# Mutating a nanobody against a HicB-like antitoxin

The target is a HicB-like antitoxin domain-containing protein from the Patescibacteria group.

Target sequence: MVISKPSQIKLSVSITKQGKRYVAYSPALDFVTSGRSETEARKRFAEGVLLFLEGLEEMGTTEEVLKSLGWERERKQWQPPKIVSHSSMSLRIPVAV

Starting nanobody, numbered sequentially rather than by an antibody scheme: EVQLVESGGGLVQPGGSLRLSCAASGRTFTIYAVGWFRQAPGQEREFVALILMSRGRVDYSDSAKGRFTISRDNAKNTVYLQMNSLKPEDTGVYFCAALLVDSPRSVYWGQGTQVTVSS

In silico complex, binder last:
Amino acid sequence: MVISKPSQIKLSVSITKQGKRYVAYSPALDFVTSGRSETEARKRFAEGVLLFLEGLEEMGTTEEVLKSLGWERERKQWQPPKIVSHSSMSLRIPVAV
Amino acid sequence: EVQLVESGGGLVQPGGSLRLSCAASGRTFTIYAVGWFRQAPGQEREFVALILMSRGRVDYSDSAKGRFTISRDNAKNTVYLQMNSLKPEDTGVYFCAALLVDSPRSVYWGQGTQVTVSS
């Protein structure tokens, strides 16, 4: 590798507050981290993604796992599933008697 | 630090079954996935099956599909590999590995358990 630019990917991440914890979730990885603040949850998410990719390489399962998660290889780089839409759905839920 | 111990290997005739266990202990970290791998003498380690712990999504190698089933028991911190319709080419040392996302190492390997399929 003569000169290596850091590869960048964009991952959709949603962050929810669950009690006192902030939970970060990525559908592209089916991956959850948490923290006591949104900032901590985001930081742990970023660190966790790097460990995840490193671990897949160590196990020799990068292709198997990423393909099963819907990732595609474009030339020499894996790309997360393309986001087609992001929206909310209003649903009427039966009330328990 | 996570420690993984495989068990359940042994000698079995072709067409037989075995259930391997991978017990995790020392867990202060979140295990993202557990995988089973095997290695025959003189060959590279190959992927067999993997389970993503969050929602239980499973993946199998082509050679394992339809014959092997990976499952988990969260109460016992144990992942299983049920191997049916065993063939001589399934012979090898079976390792489990845990993929972590919040620890100093991303992967922890077990010591392996021998599976021998022979008449």
């Amino acid at each position: 590798m003569v000169i290596s630019k850091p590869s960048q990917i964009k991952l959709s991440v949603s962050i929810t507050k669950q009690g006192k914890r902030y939970v970060a979730y990525s559908p592209a990885l089916d991956f959850v981290t948490s923290g006591r603040s949104e900032t901590e949850a985001r930081k742990r998410f970023a660190e966790g993604v790097l460990l995840f990719l490193e671990g897949l390489e160590e196990m020799g399962t990068t292709e198997e796992v990423l393909k099963s998660l819907g990732w595609e290889r474009e030339r020499k780089q894996w790309q997360p599933p393309k986001i087609v839409s992001h929206s909310s759905m209003s649903l009427r839920i039966p009330v328990a008697v | 630090e996570v420690q993984l111990v495989e068990s359940g290997g042994g000698l079995v005739q072709p067409g037989g079954s075995l259930r391997l266990s991978c017990a995790a202990s020392g867990r202060t970290f979140t295990i993202y996935a557990v995988g089973w791998f095997r290695q025959a003498p003189g060959q590279e380690r190959e992927f067999v099956a993997l389970i993503l712990m969050s929602r239980g999504r499973v993946d199998y190698s082509d050679s394992a599909k339809g014959r092997f089933t990976i499952s988990r028991d969260n109460a016992k911190n144990t992942v299983y590999l049920q191997m049916n319709s065993l063939k001589p080419e399934d012979t090898g040392v079976y390792f489990c590995a845990a993929l972590l996302v919040d620890s100093p190492r991303s992967v922890y390997w077990g010591q392996g358990t021998q599976v021998t399929v022979s008449s």

All structures and binding effects described here are computed, not measured in a laboratory.

## Tyr32 to Leu, Ser103 to Asn

Q: The binder's Tyr32, in CDR1, meets the target's Phe31 and Phe52 and hydrogen-bonds to its Leu29 backbone. Ser103, in CDR3, grazes target Leu51. Are these mutations bad news for binding?

A: Yes, predicted binding weakens, and the candidate has no reliable placement. Leucine cannot supply tyrosine's hydrogen bond, which may contribute.

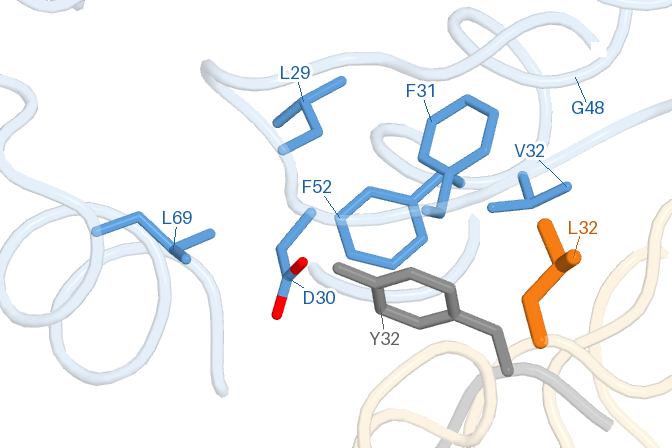
Tyr32 to Leu near target Leu29, Phe31 and Phe52, with the old side chain gray, the new one orange and target residues blue. Each close-up shows one of several predicted models, with close polar atoms joined by dashes; the text goes by what most predictions agree on, which may be fewer bonds.

## Ser106 to Gly

Q: Ser106, in CDR3, touches the target's Leu51 and hydrogen-bonds to its Gly55 backbone. How would you describe this mutation's impact?

A: Negative, by prediction, with an uncertain pose. Glycine removes the hydroxyl and may loosen the loop.

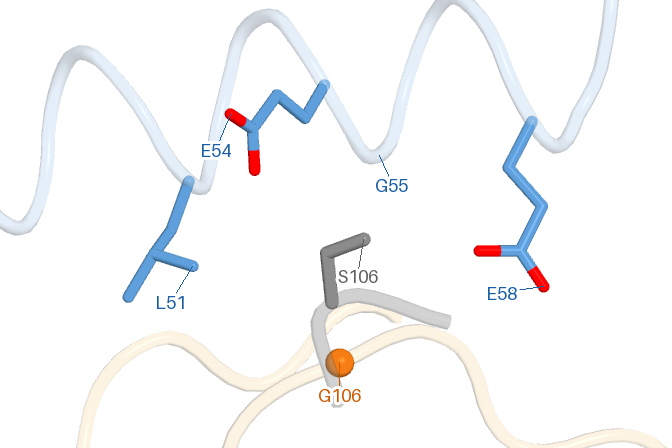
Ser106 to Gly near target Leu51 and Gly55.

## Leu99 to Arg, Leu100 to Pro

Q: In CDR3, Leu99 rests against the target's Phe52, Gly55, Leu56 and Met59, while Leu100 brushes its Leu51. Does binding go down?

A: Yes, predicted binding falls sharply, and no dependable pose emerges. Arginine brings charge to an oily patch, and proline may distort the loop.

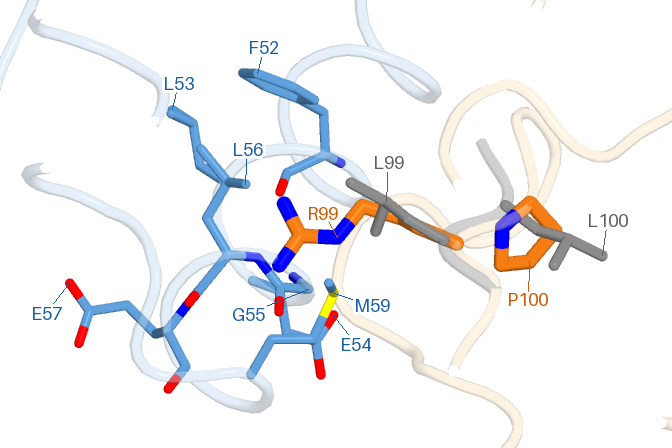
Leu99 to Arg and Leu100 to Pro, overlaid on the earlier pose near target Phe52, Leu56 and Met59.

## Ser54 to Glu, Leu99 to Gly

Q: Ser54, in CDR2, lightly touches target Asp30, and Leu99 covers the oily patch. What happens with these replacements?

A: Modelled binding gets weaker and the placement is unclear. Glycine probably leaves a cavity, while glutamate could repel Asp30.

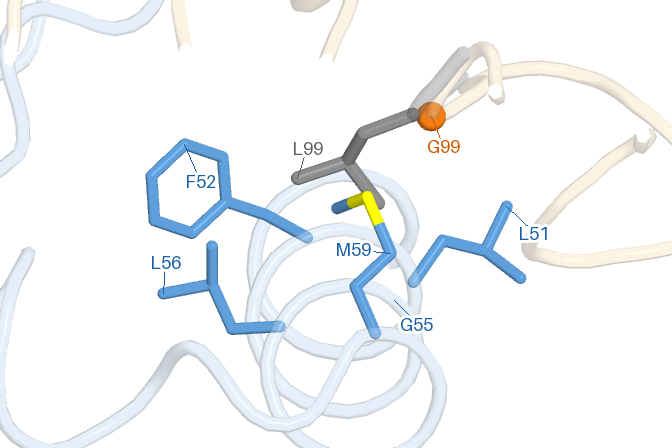
Leu99 to Gly near target Phe52, Leu56 and Met59.

## Tyr32 to Asn, Leu99 to Ile

Q: Both original residues lean on the target's Phe52. Is swapping them bad news?

A: Neither good nor bad, in the prediction, so the start remains the best design so far. Ile99 keeps leucine's contacts, as suits a similarly hydrophobic side chain. Asn32 still meets the target's Phe31 and Phe52 and bonds to its Val32 backbone.

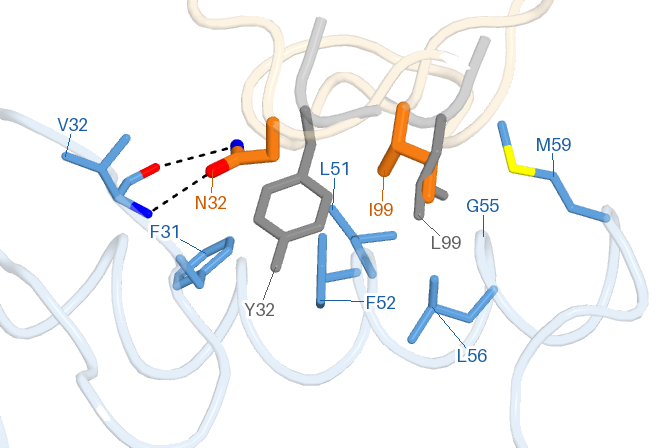
Leu99 to Ile and Tyr32 to Asn near target Phe31, Val32, Phe52 and Met59.

## Leu99 to Ser

Q: This time only Leu99, against the target's Phe52, Leu56 and Met59, changes. What is the impact?

A: Strongly negative, as computed, with no trustworthy pose. This lone mutation shows that the position matters, probably because small, polar serine cannot fill the hydrophobic patch.

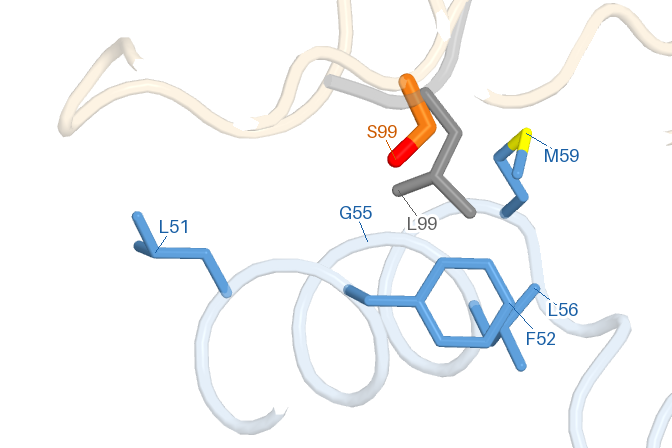
Leu99 to Ser near target Phe52, Leu56 and Met59.

## Leu50 to Gly, Ser106 to Leu

Q: Leu50, in CDR2, contacts target Val65, and Ser106 bonds to the target's Gly55 backbone. Does binding drop?

A: Yes, steeply in the prediction, and the pose is unresolved. Lost packing at 50 or added bulk without a hydroxyl at 106 could be responsible.

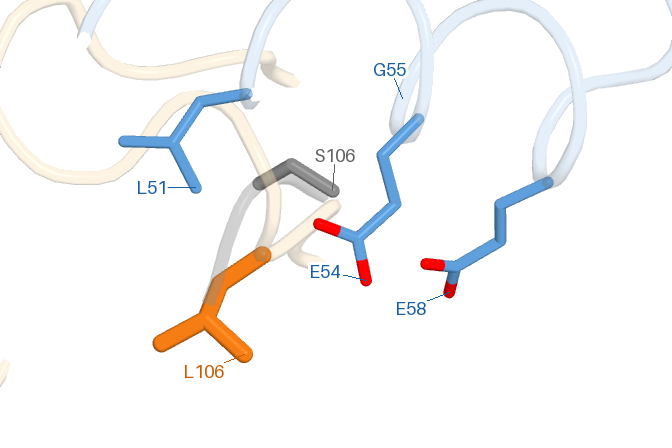
Ser106 to Leu, overlaid on the earlier pose near target Leu51 and Gly55.

## Ser54 to Val, Val107 to Ile

Q: Ser54 grazes target Asp30, while Val107, in CDR3, lies against the target's Gly55, Glu58 and Met59. What happens if both grow?

A: Predicted binding becomes much weaker, without a convincing placement. Either site may be short of room.

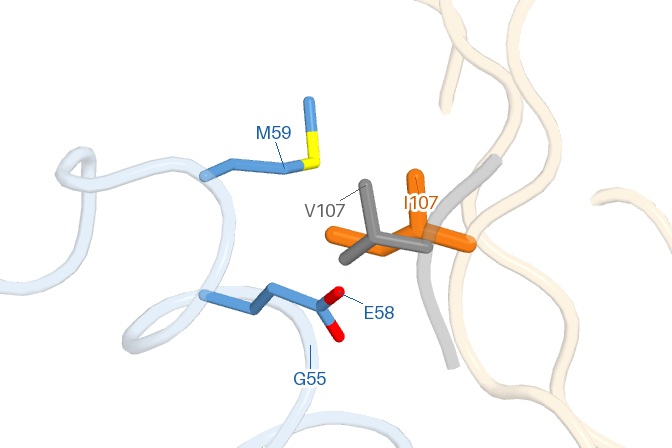
Val107 to Ile near target Gly55, Glu58 and Met59.

## Tyr32 to Ile, Leu50 to Val

Q: Tyr32 meets the target's Leu29, Phe31 and Phe52, and Leu50 its Val65. Are these branched replacements bad news?

A: Yes, computed binding declines and the pose is doubtful. Isoleucine lacks a hydrogen-bonding side chain, and valine may reach too little of the target.

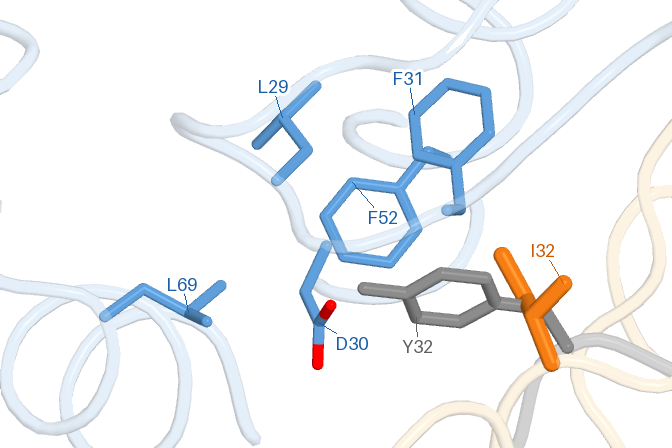
Tyr32 to Ile near target Leu29, Phe31 and Phe52.

## Tyr32 to Arg, Leu50 to Met

Q: The same residues, facing the target's two phenylalanines and Val65, now get flexible replacements. How would you describe the impact?

A: Positive, by prediction, and this candidate becomes the best design so far. Arg32 lies against the target's Phe31 and Phe52 and bonds to its Val32 backbone, while Met50 reaches its Met59 and Thr61. The binder's Arg55 trades a salt bridge with target Asp30 for a backbone hydrogen bond. Longer reach may help, but the credit cannot be divided.

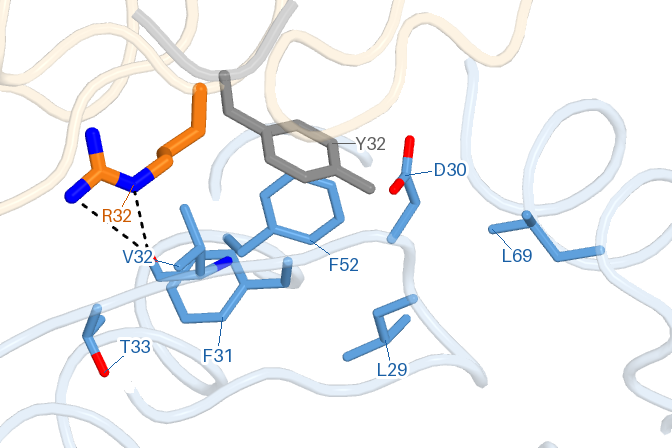
Tyr32 to Arg near target Phe31, Val32 and Phe52.

## Asp59 to Thr

Q: The binder's Asp59, in CDR2, touches target Ser68 and sits close to the likewise negative target Glu64. Does binding go down?

A: No, predicted binding rises greatly, and Thr59 is carried forward. It fits against the target's Glu64, Val65 and Ser68, hydrogen-bonding to the serine. The binder's Gly56 and Arg57 also gain contacts with target Asp30. Replacing charge repulsion with a compact hydrogen-bonding group probably explains the gain.

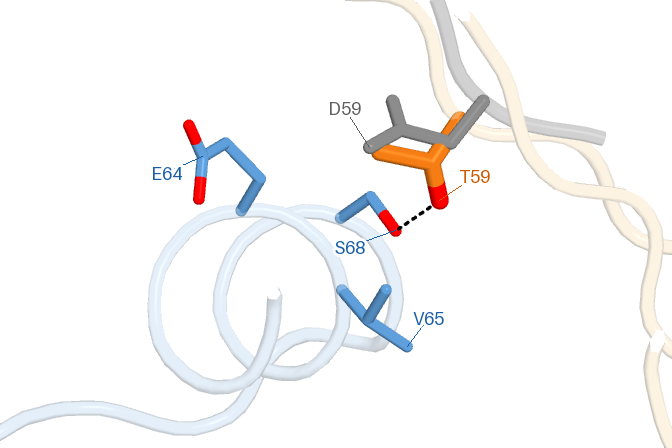
Asp59 to Thr near target Glu64, Val65 and Ser68.

## Leu52 to Val, Ser54 to Ala

Q: In CDR2, Leu52 touches the target's Asp30, Phe52 and Leu69, and Ser54 now touches its Asp30 and Val32. What happens if both shrink?

A: Predicted binding weakens. Ala54 keeps serine's contacts, but Val52 no longer reaches target Leu69, making lost hydrophobic packing a plausible cause.

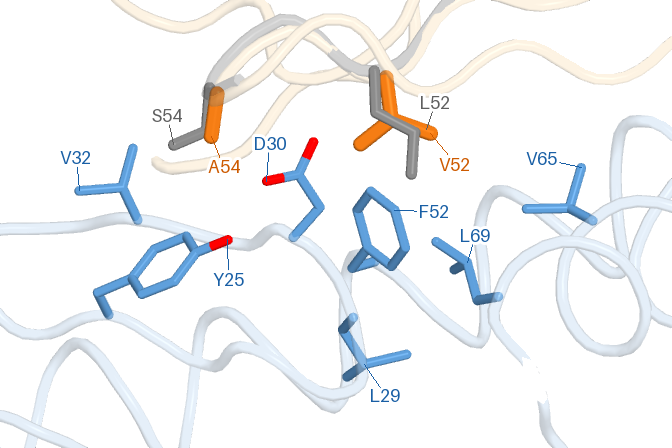
Leu52 to Val and Ser54 to Ala near target Asp30, Val32, Phe52 and Leu69.

## Ser54 to Pro, Thr59 to Leu

Q: Ser54 sits against target Asp30 and Val32, and Thr59 bonds to target Ser68. Is this pair bad news?

A: Yes, modelled binding suffers. Leu59 keeps the packing without the hydrogen bond, and Pro54 makes no lasting contact. The binder's Arg55 reverts from its backbone bond to the salt bridge with target Asp30, suggesting a shifted loop.

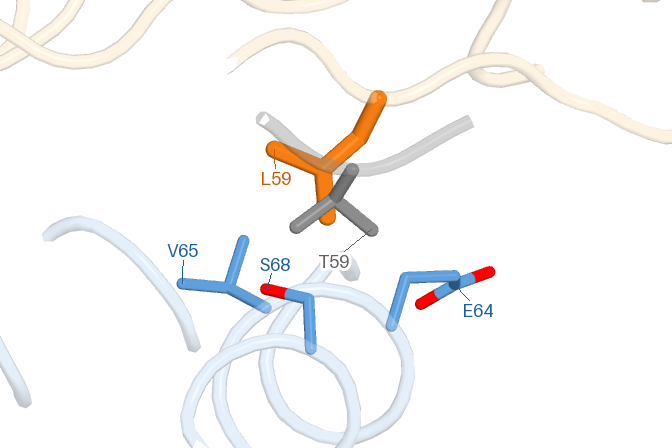
Thr59 to Leu near target Glu64, Val65 and Ser68.

## Ser54 to Gly, Asp102 to Phe

Q: Ser54 touches target Asp30 and Val32, while Asp102, in CDR3, forms a salt bridge with target Arg44. What is the impact?

A: Favorable, as computed, and both mutations join the best design so far. Gly54 bonds backbone to backbone with target Asp30. Phe102 spreads across the target's Arg44, Glu47, Gly48 and Leu51, and the binder's Val101 gains contacts with target Leu51 and Phe52. Closer backbone pairing, broader packing or both may outweigh the lost salt bridge.

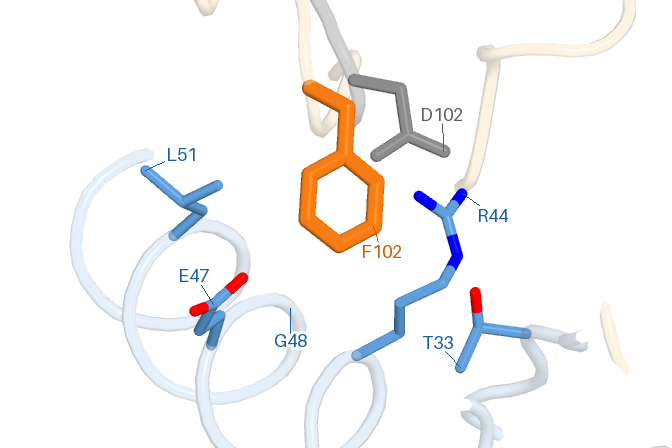
Asp102 to Phe near target Arg44, Glu47, Gly48 and Leu51.

## Arg55 to Pro, Gly56 to Asp

Q: Both CDR2 residues make backbone hydrogen bonds to target Asp30, and Arg55 also touches target Tyr25. Does binding fall?

A: Yes, dramatically in the prediction. Pro55 merely touches Asp30, Asp56 has no stable contact, and the binder's Gly54 loses its bond too. Proline lacks a backbone NH and aspartate may repel Asp30, so both could disrupt the loop.

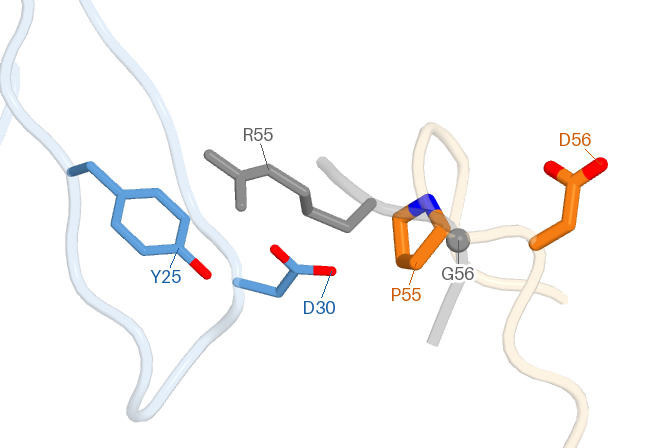
Arg55 to Pro and Gly56 to Asp near target Tyr25 and Asp30.

## Ala33 to Phe, Thr59 to Tyr

Q: Ala33, in CDR1, just reaches target Phe52, and Thr59 nestles against the target's Glu64, Val65 and Ser68. What happens with two aromatics?

A: Expected binding is far weaker, with no settled pose. Either ring may be too bulky for its site.

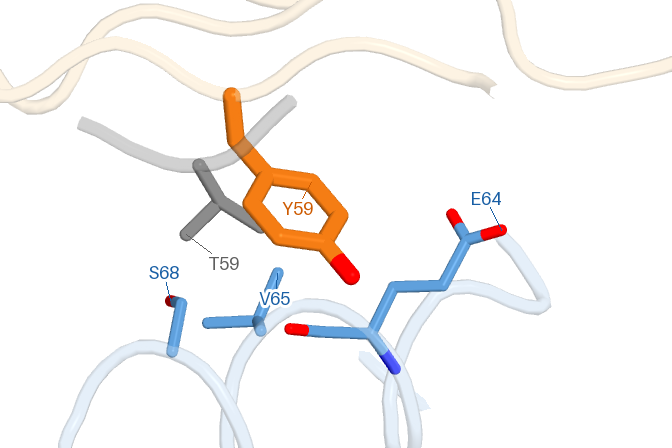
Thr59 to Tyr near target Glu64, Val65 and Ser68.

## Arg32 to Tyr, Met53 to Phe

Q: Arg32 meets the target's Phe31, Phe52 and Val32 backbone, while Met53, in CDR2, skims its Asp30. Are these mutations bad news?

A: No, predicted binding is about level, and neither is kept. Tyr32 retains the phenylalanine contacts and bonds to target Thr33 instead, while Phe53 stays marginal. Arginine therefore seems dispensable here.

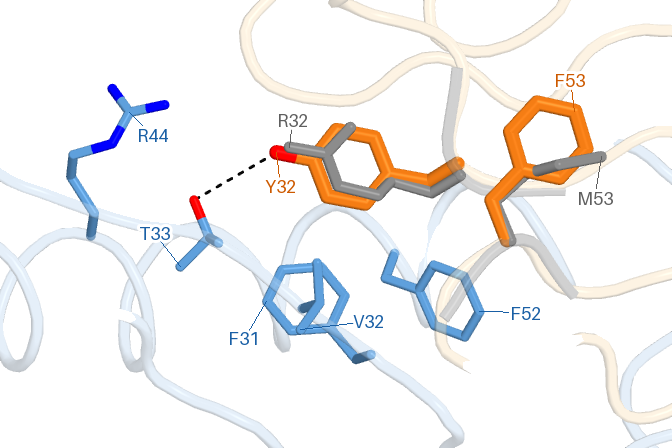
Arg32 to Tyr and Met53 to Phe near target Phe31, Thr33 and Phe52.

## Leu99 to Lys, Phe102 to Trp

Q: Leu99 covers the patch around target Leu56, and Phe102 spans the target helix from Arg44 to Leu51. How would you describe the impact?

A: Severely negative, by prediction. Lys99 bonds to the target's Leu51 backbone but loses its Leu56, and Trp102 touches only its Arg44 and Gly48. Burying a charge is probably costly, and the larger ring may fit poorly.

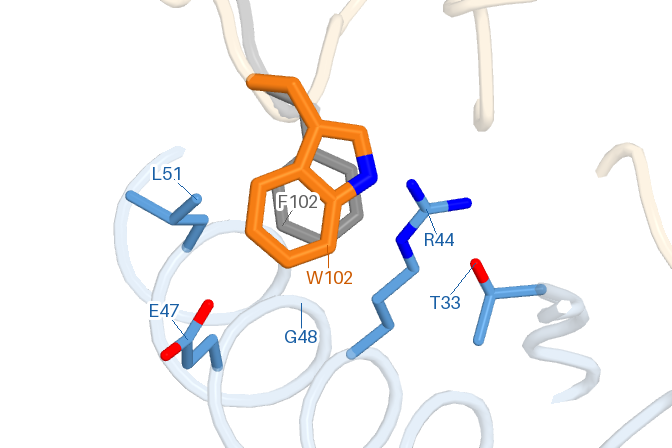
Phe102 to Trp near target Arg44, Glu47, Gly48 and Leu51.

## Arg32 to Lys

Q: Arg32 lies on the target's Phe31 and Phe52 and bonds to its Val32 backbone. Does binding go down?

A: No, predicted binding stays roughly level, and Arg32 remains. Lysine makes the same contacts, presumably because it also offers a long stem with a hydrogen-bonding tip.

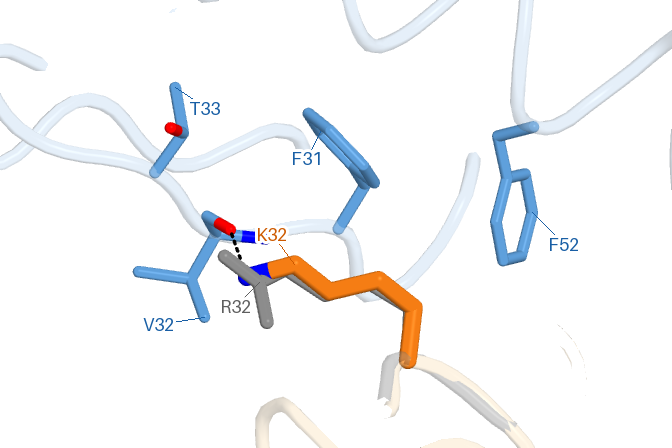
Arg32 to Lys near target Phe31, Val32 and Phe52.

## What the target wants from a binder

The best design overall carries Tyr32 to Arg, Leu50 to Met, Ser54 to Gly, Asp59 to Thr and Asp102 to Phe. Its modelled interface is confident, and its predicted binding is far better than the start's.

Final sequence: EVQLVESGGGLVQPGGSLRLSCAASGRTFTIRAVGWFRQAPGQEREFVAMILMGRGRVTYSDSAKGRFTISRDNAKNTVYLQMNSLKPEDTGVYFCAALLVFSPRSVYWGQGTQVTVSS

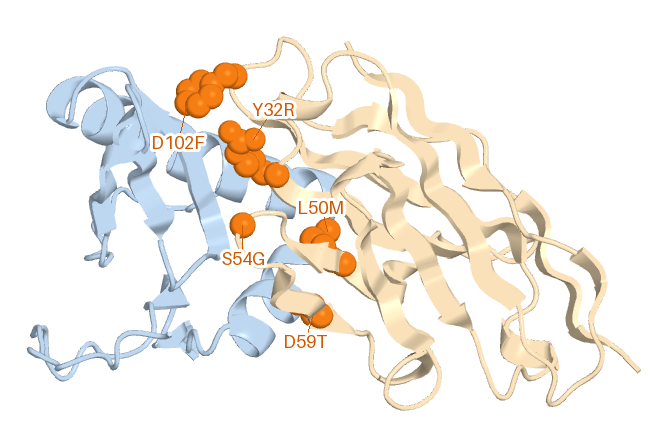
The final complex, with the target pale blue, the binder pale orange and side chains that differ from the start as orange spheres.

The predictions favor hydrophobic cover for the target's helices: leucine or isoleucine at binder position 99, supported by Met50, Leu52, Val101, Phe102 and Val107. The binder's framework residues Phe37 and Phe47, never varied, add packing around target Thr61.

They also favor specific polar contacts. Binder position 59 does best with compact, neutral threonine bonding to target Ser68. Position 32 accepts arginine, lysine, tyrosine and apparently asparagine, which all combine packing on target Phe31 and Phe52 with a hydrogen bond. The binder's Gly54 through Arg57 grip target Asp30 through their backbone.

The predictions discourage small or charged residues at binder position 99, negative charge facing target Glu64, and glycine at 106. Less certainly, since these mutations came in pairs, they discourage proline at 54 or 55, shorter side chains at 50 or 52, and added bulk at 59 or 102.